A surface that mixes small hydrophobic side chains, exposed backbone and acidic groups poses a chemical problem: a binder has to cover the greasy parts while replacing the water it strips from the polar ones. The site here was such a patch of strands and loops on a mannose-6-phosphate isomerase-like protein (cupin superfamily) from Actinomycetes, and the binder was a nanobody. All structures and effects described were computed by prediction, not measured. Residues are numbered sequentially along each chain, not by an antibody scheme.

Target sequence: MLTKITPAAEAASLDEYWSQRVLTAANGNLFKVAKGLGSTRWHAHDDQDETFLMLAGTLTVHLRDGSVELTPGDLLVIPRGVEHRPEAAGEARFLLVGPEVTSTEAGGKPA

Starting nanobody: DVQLQASGGGSVQAGGSLRLSCVASQNINSFQYMGWYRQVPGSQRERVALILPHVTDYAGSVEGRFTISRDNAKNSIYLQMNNLKPEDSAVYYCRAVSSPSYWGQGTQVTVSS

This is the structural model for those sequences.
Amino acid sequence: MLTKITPAAEAASLDEYWSQRVLTAANGNLFKVAKGLGSTRWHAHDDQDETFLMLAGTLTVHLRDGSVELTPGDLLVIPRGVEHRPEAAGEARFLLVGPEVTSTEAGGKPA
Amino acid sequence: DVQLQASGGGSVQAGGSLRLSCVASQNINSFQYMGWYRQVPGSQRERVALILPHVTDYAGSVEGRFTISRDNAKNSIYLQMNNLKPEDSAVYYCRAVSSPSYWGQGTQVTVSS
Repeated sequence: MLTKITPAAEAASLDEYWSQRVLTAANGNLFKVAKGLGSTRWHAHDDQDETFLMLAGTLTVHLRDGSVELTPGDLLVIPRGVEHRPEAAGEARFLLVGPEVTSTEAGGKPA
Repeated sequence: DVQLQASGGGSVQAGGSLRLSCVASQNINSFQYMGWYRQVPGSQRERVALILPHVTDYAGSVEGRFTISRDNAKNSIYLQMNNLKPEDSAVYYCRAVSSPSYWGQGTQVTVSS
């Protein structure tokens, strides 16, 4: 029997900002949710591309050469090695896809 | 602190089987997921398999030959490796992912042709 997951509900139940909860896995990818408020530090992931899919709120992803604003339904792939800094003026909730949890090995990504 | 004790490595001829075990020092339900990784000298560590309570996932190179499993009562995960090939030779590590992540000591698997 297959079990449906509702990423928006999982994201809404999170206790911490910028901390990923793993929902499921397939084809070498983890499907994770997080919520954000404020900003992280500048960072990059040298060993994976990272996909954001917006669920609620607005997330501004700062890049060294510009910024991309994500609203619900938007998707952005950040290639490996590309520095970025997500920022949310109000609570933002999003799905992340990639082979590894990007917040747990180094902890959360505090502002 | 969490300790992970991996065992079950060894030498085997191609086509053979091995079963790796990893025992955690605490309840494995407390981790987000666990997995097996392998590393050949001079290369980056690669994930071979992972397990969540209701989901497993495998690297394409081992799909259909390797099976990851867990036993909550024994705080253990396992990797059953069937139809082994020389390219499966590596040091195998178990991992428990939470905040922070924990790694076991490696166990060598050597597959001769």

In the starting model, the binder's Y33, Y37, R47 and R95 converged on target E100, the tyrosines through hydrogen bonds and the arginines through salt bridges. Binder Q32 and Y33 covered target V22, while L50, V55 and D57 in CDR2 lay along target A25 and A26. This design was the first incumbent, the best so far, on which changes were made and judged.

Trial 1, R95->V + S101->F, lowered predicted affinity sharply. No reliable binding mode emerged. Both positions were in CDR3, where R95 had paired with target E100 and S101 had no stable contact. Removing a countercharge from the glutamate was the likelier cause, though the two changes were not separated.

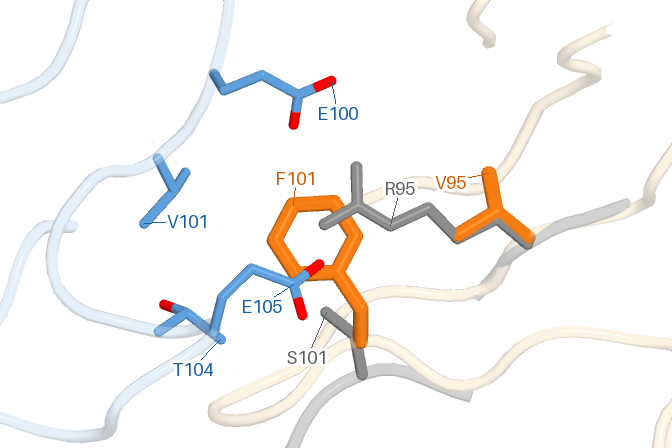
R95->V + S101->F overlaid on the earlier pose near target E100, V101, T104 and E105, with old side chains gray, new ones orange and target residues blue. Dashes in these pictures mark polar contacts in a single prediction; the text counts only contacts that most of the models share.

In trial 2, H54->K left predicted affinity essentially unchanged. Neither side chain at this CDR2 position held a contact with the target, so the added charge apparently had nothing to act on.

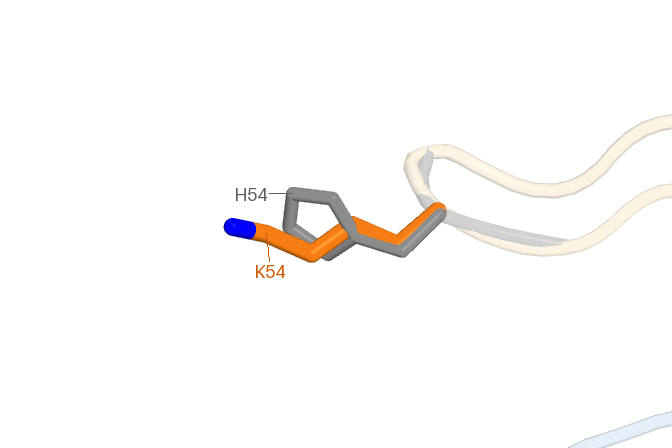
H54->K, with no target residue close enough to be drawn.

Trial 3, S98->T + S101->G, scored level with the incumbent. Neither CDR3 position engaged the target before or after. In CDR2, L52 gained packing on target T24 as L50 lost target A25, with no net benefit.

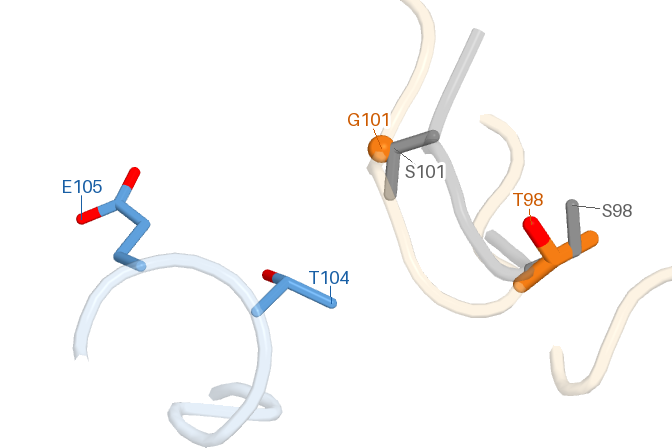
S98->T + S101->G near target T104 and E105.

Trial 4, L52->N, gave a far poorer predicted binder. The complex could no longer be modelled with confidence, although this CDR2 leucine had only grazed the target strand from V22 to A25. Such light contact hardly explained the loss. Perhaps the leucine shielded the strand or supported its own loop in a way a polar amide could not.

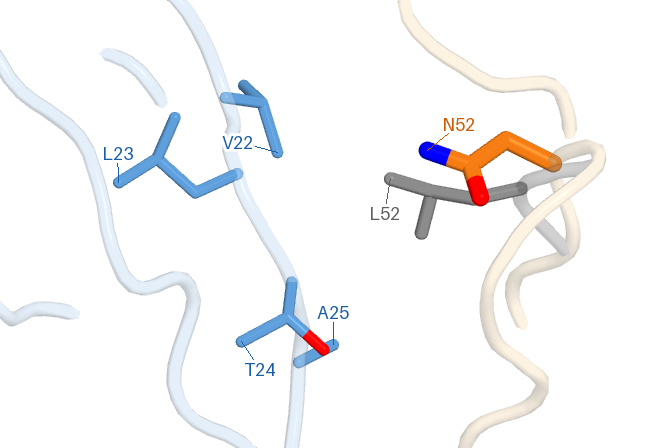
L52->N overlaid on the earlier pose beside target V22, L23, T24 and A25.

For trial 5, Y33->R + R95->Q + S99->L + S101->W, the predicted effect was strongly negative. The binder's placement became uncertain. Y33 in CDR1 had covered target V22 and L30 and hydrogen-bonded to target E100, so arginine brought charge to a hydrophobic patch, while glutamine gave up the salt bridge of R95. The serines had made little or no contact. No single change could be blamed.

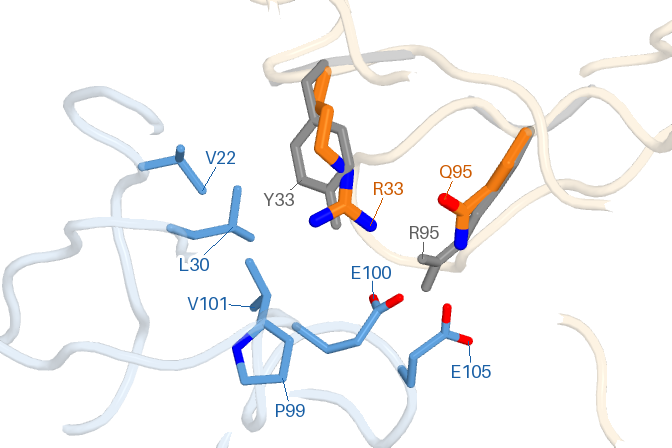
Y33->R + R95->Q overlaid on the earlier pose near target V22, L30 and E100.

Trial 6, Y33->R + L50->F, also scored far below the incumbent. No convincing complex formed even with R95 retained. Arginine may have been a poor substitute for the ring over target V22 and L30, or phenylalanine too bulky where leucine had met target A25.

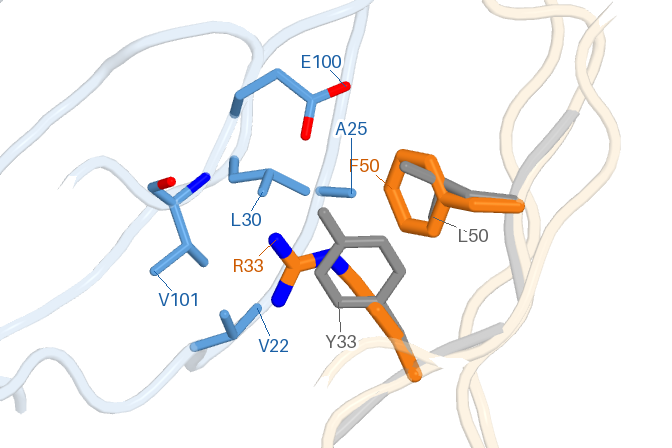
Y33->R + L50->F overlaid on the earlier pose near target V22, A25, L30 and E100.

Trial 7, D57->R + S98->D, was disfavored by the calculation. Its pose was unreliable. D57 had rested on target A26 and hydrogen-bonded to the backbone of target N27 and G28, whereas S98 had been free. A carboxylate can accept bonds from backbone NH groups and arginine's side chain cannot, which plausibly accounted for the decline.

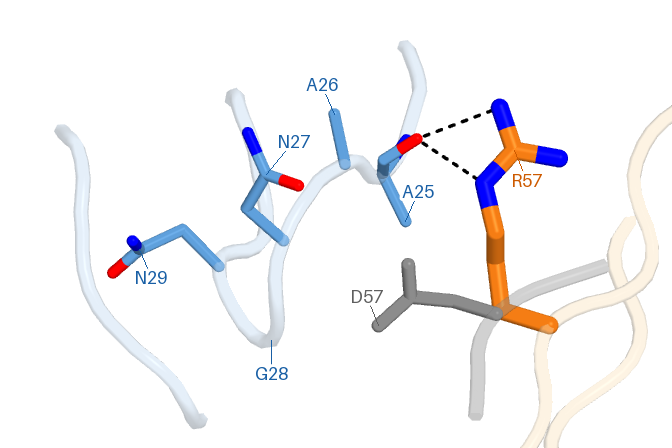
D57->R beside the target segment from A25 to N29.

With Q32->V + L50->F + D57->I + S99->H in trial 8, predicted affinity was much lower. Again no pose was dependable. Q32 in CDR1 had bonded to the backbone of target Q20 and V22, and neither valine there nor isoleucine at 57 offered a polar side chain. Those losses could not be disentangled from the added bulk at 50 and 99.

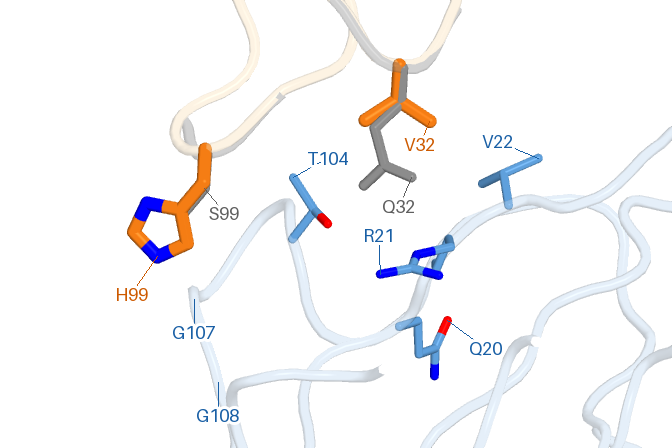
Q32->V + S99->H overlaid on the earlier pose near target Q20, V22, T104 and G107.

Trial 9, Y33->F + S101->Q, had a neutral predicted effect. Phenylalanine kept the packing on target V22 and L30 without the hydrogen bond to target E100, and position 101 remained free. Framework R47 traded its backbone bonds for packing on target G28, and L52 settled on target T24 and A25 as L50 withdrew. The ring at 33 seemed to matter more than its hydroxyl.

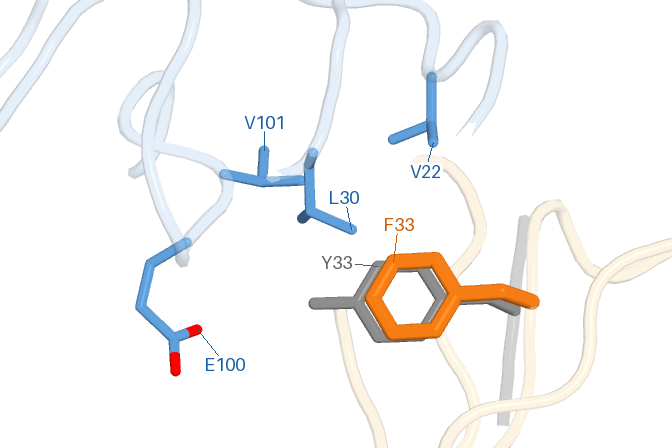
Y33->F near target V22, L30, E100 and V101.

In trial 10, S101->G alone was neither favored nor disfavored. Glycine, like serine, made no lasting contact, and the packing that binder L52 gained on target T24 brought no clear advantage.

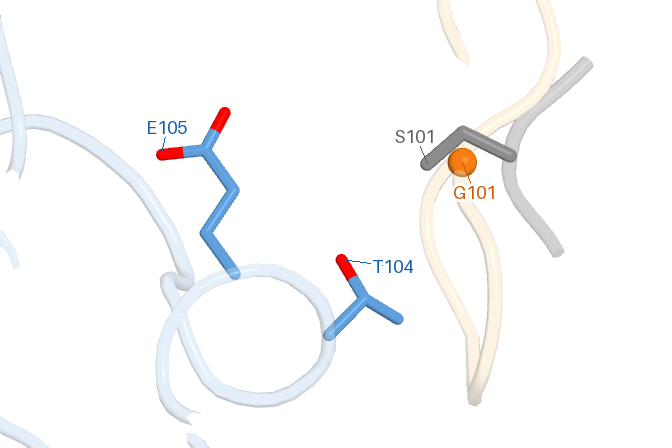
S101->G near target T104 and E105.

Trial 11, D57->N + R95->Y, was a much poorer predicted binder. The model found no trustworthy arrangement. Both changes neutralized interface charges, one facing the backbone of target N27 and G28 and the other facing target E100. Polar but uncharged replacements were apparently insufficient at one or both sites.

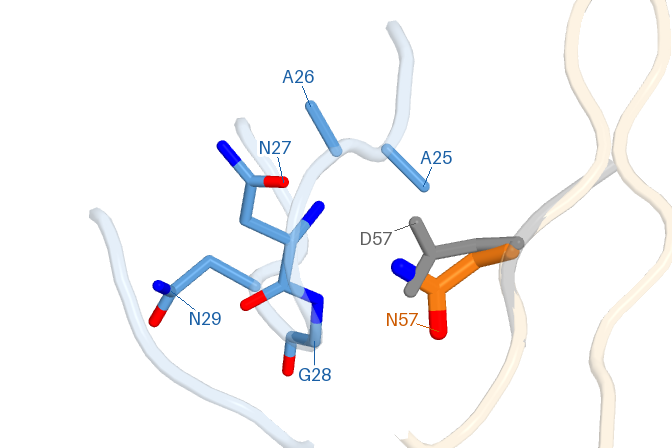
D57->N overlaid on the earlier pose beside target A25 through N29.

Trial 12, V55->G + P100->G, scored below the incumbent. Position 55 lost its packing on target A25, as did L50, while position 100 in CDR3 stayed out of contact. Added packing by binder R47, L52 and D57 did not compensate. Two glycines may also have loosened the loops.

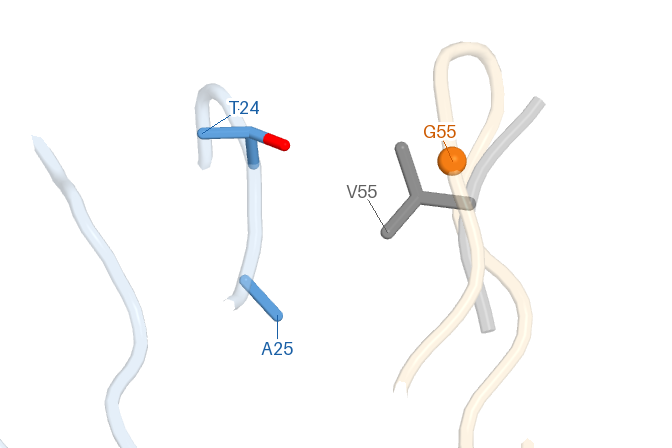
V55->G near target T24 and A25.

In trial 13, L50->M + D57->E + R95->K + S98->D raised predicted affinity. Flexible M50 reached target L30 as well as A25. The longer E57 kept the backbone bonds to target N27 and G28 and packed on both A25 and A26. K95 preserved the salt bridge with target E100, and D98 made no steady contact. Binder Y37, L52 and V97 gained packing on target E100, T24 and V101 respectively, though V55 left target A25. Keeping each interface residue's chemistry while adjusting its reach probably improved the fit, but credit belonged to the set. All four changes entered the new incumbent.

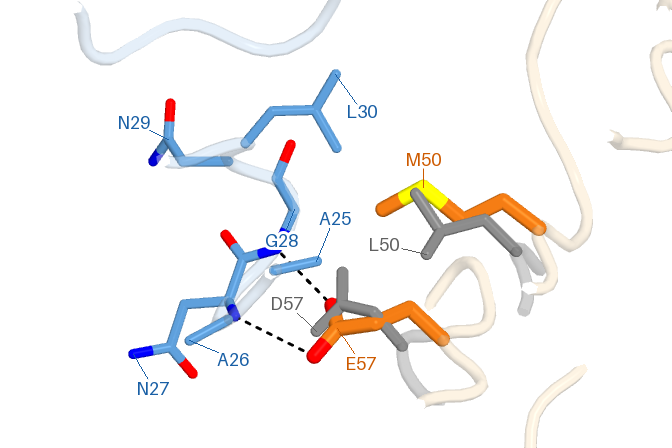
L50->M + D57->E beside the target segment from A25 to L30.

Trial 14, H54->K + S99->K, scored above that incumbent. S99 in CDR3 had only brushed the target, whereas K99 formed a salt bridge with target E16, hydrogen-bonded to target S19 and packed on target T104. Previously free position 54 now just skimmed target T3, and V55 regained target A25. Since H54->K alone had been neutral on the starting design, K99 was the probable contributor. Both were carried forward.

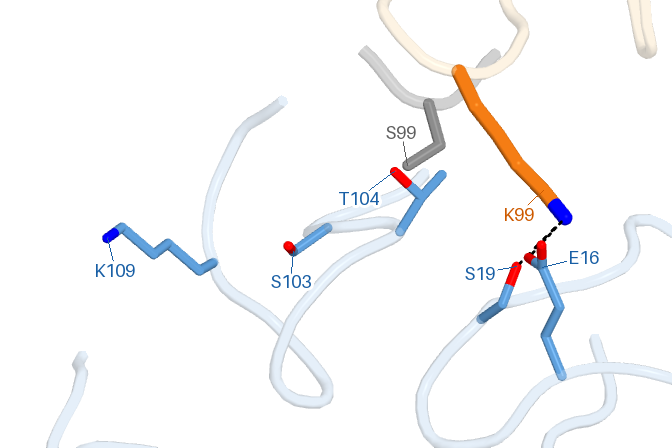
S99->K near target E16, S19 and T104.

Trial 15, Y33->F + L52->Y + E57->D + S101->D, was heavily disfavored by the calculation. No well-defined pose remained. F33 and D57 had each been compatible with earlier poses, which cast suspicion on the large tyrosine where L52 had packed on target T24 and A25. The new charge at the previously free position 101, or the combination, could also have been responsible.

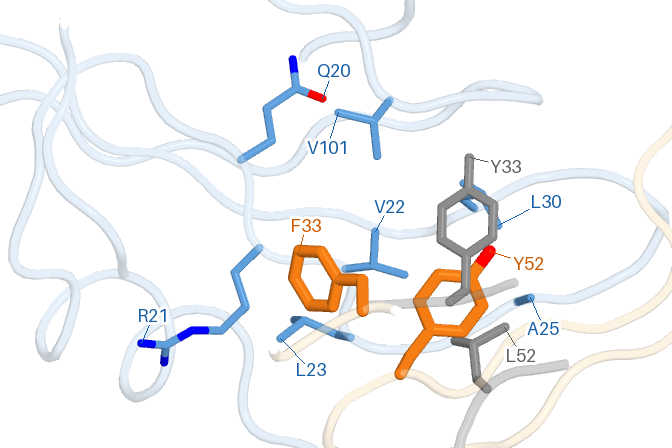
Y33->F + L52->Y near target V22, L23, A25 and L30.

For P100->S in trial 16, the predicted effect was positive. Neither proline nor serine held a target contact, so the benefit looked indirect, perhaps from a relaxed CDR3 backbone. Binder Y33 gained packing and a backbone hydrogen bond with target V101, and E57 added a bond to the backbone of target A26, while V55 lost target A25. This variant became the incumbent.

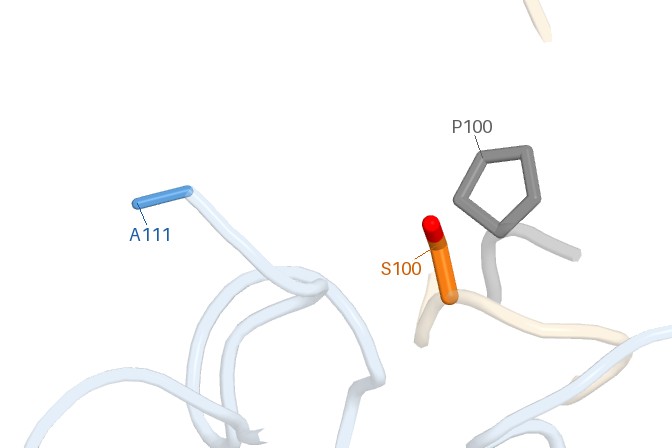
P100->S with target A111.

Trial 17, M50->L + E57->D + K95->R + K99->S, gave far lower predicted affinity. These changes restored four starting residues. L50 made only glancing contact where M50 had packed on target L30, and D57 lost packing on target A25 and the backbone bond to A26. R95 still paired with target E100, but S99 could not replace the salt bridge to target E16. Binder Y33 also lost target V101, and Q32 its bond to target Q20. The result supported the four residues as a group.

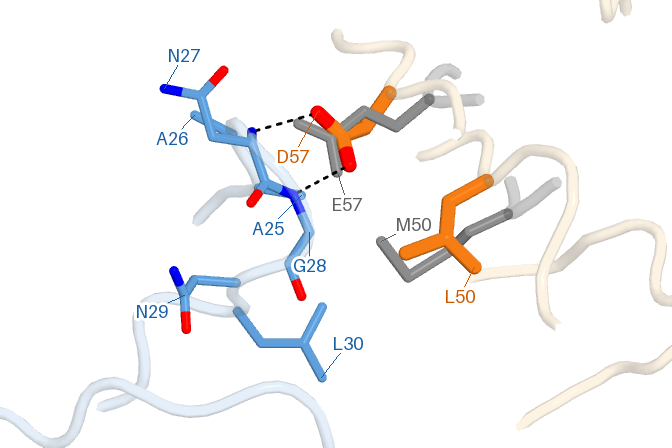
M50->L + E57->D beside target A25 through L30.

The best design was that of trial 16, a far better predicted binder than the start, with a confidently modelled interface. It carried L50->M + H54->K + D57->E + R95->K + S98->D + S99->K + P100->S.

Final nanobody: DVQLQASGGGSVQAGGSLRLSCVASQNINSFQYMGWYRQVPGSQRERVAMILPKVTEYAGSVEGRFTISRDNAKNSIYLQMNNLKPEDSAVYYCKAVDKSSYWGQGTQVTVSS

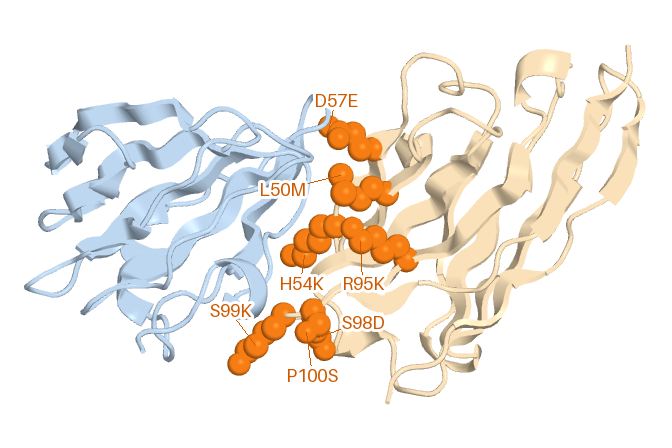
The final complex, with the target pale blue, the binder pale orange and side chains that differ from the start shown as orange spheres.

The predictions favored a binder that surrounded target E100 with cations and hydrogen-bond donors, supplied by R47, K95, Y33 and Y37, and reached target E16 with a lysine at 99. They favored an aromatic ring at 33 over target V22, L30 and V101, methionine at 50 against target L30, and leucine at 52 on target T24 and A25. Exposed target backbone was best served by glutamine at 32 and an acid at 57, with glutamate in the strongest designs. Serine was preferred to proline at 100, although it made no steady contact.

The calculations argued against asparagine at 52. Less certainly, because the changes came in groups, they also disfavored a neutral residue at 95, loss of the acid at 57, arginine at 33, valine at 32, aromatic bulk at 50 or 52, and paired glycines at 55 and 100.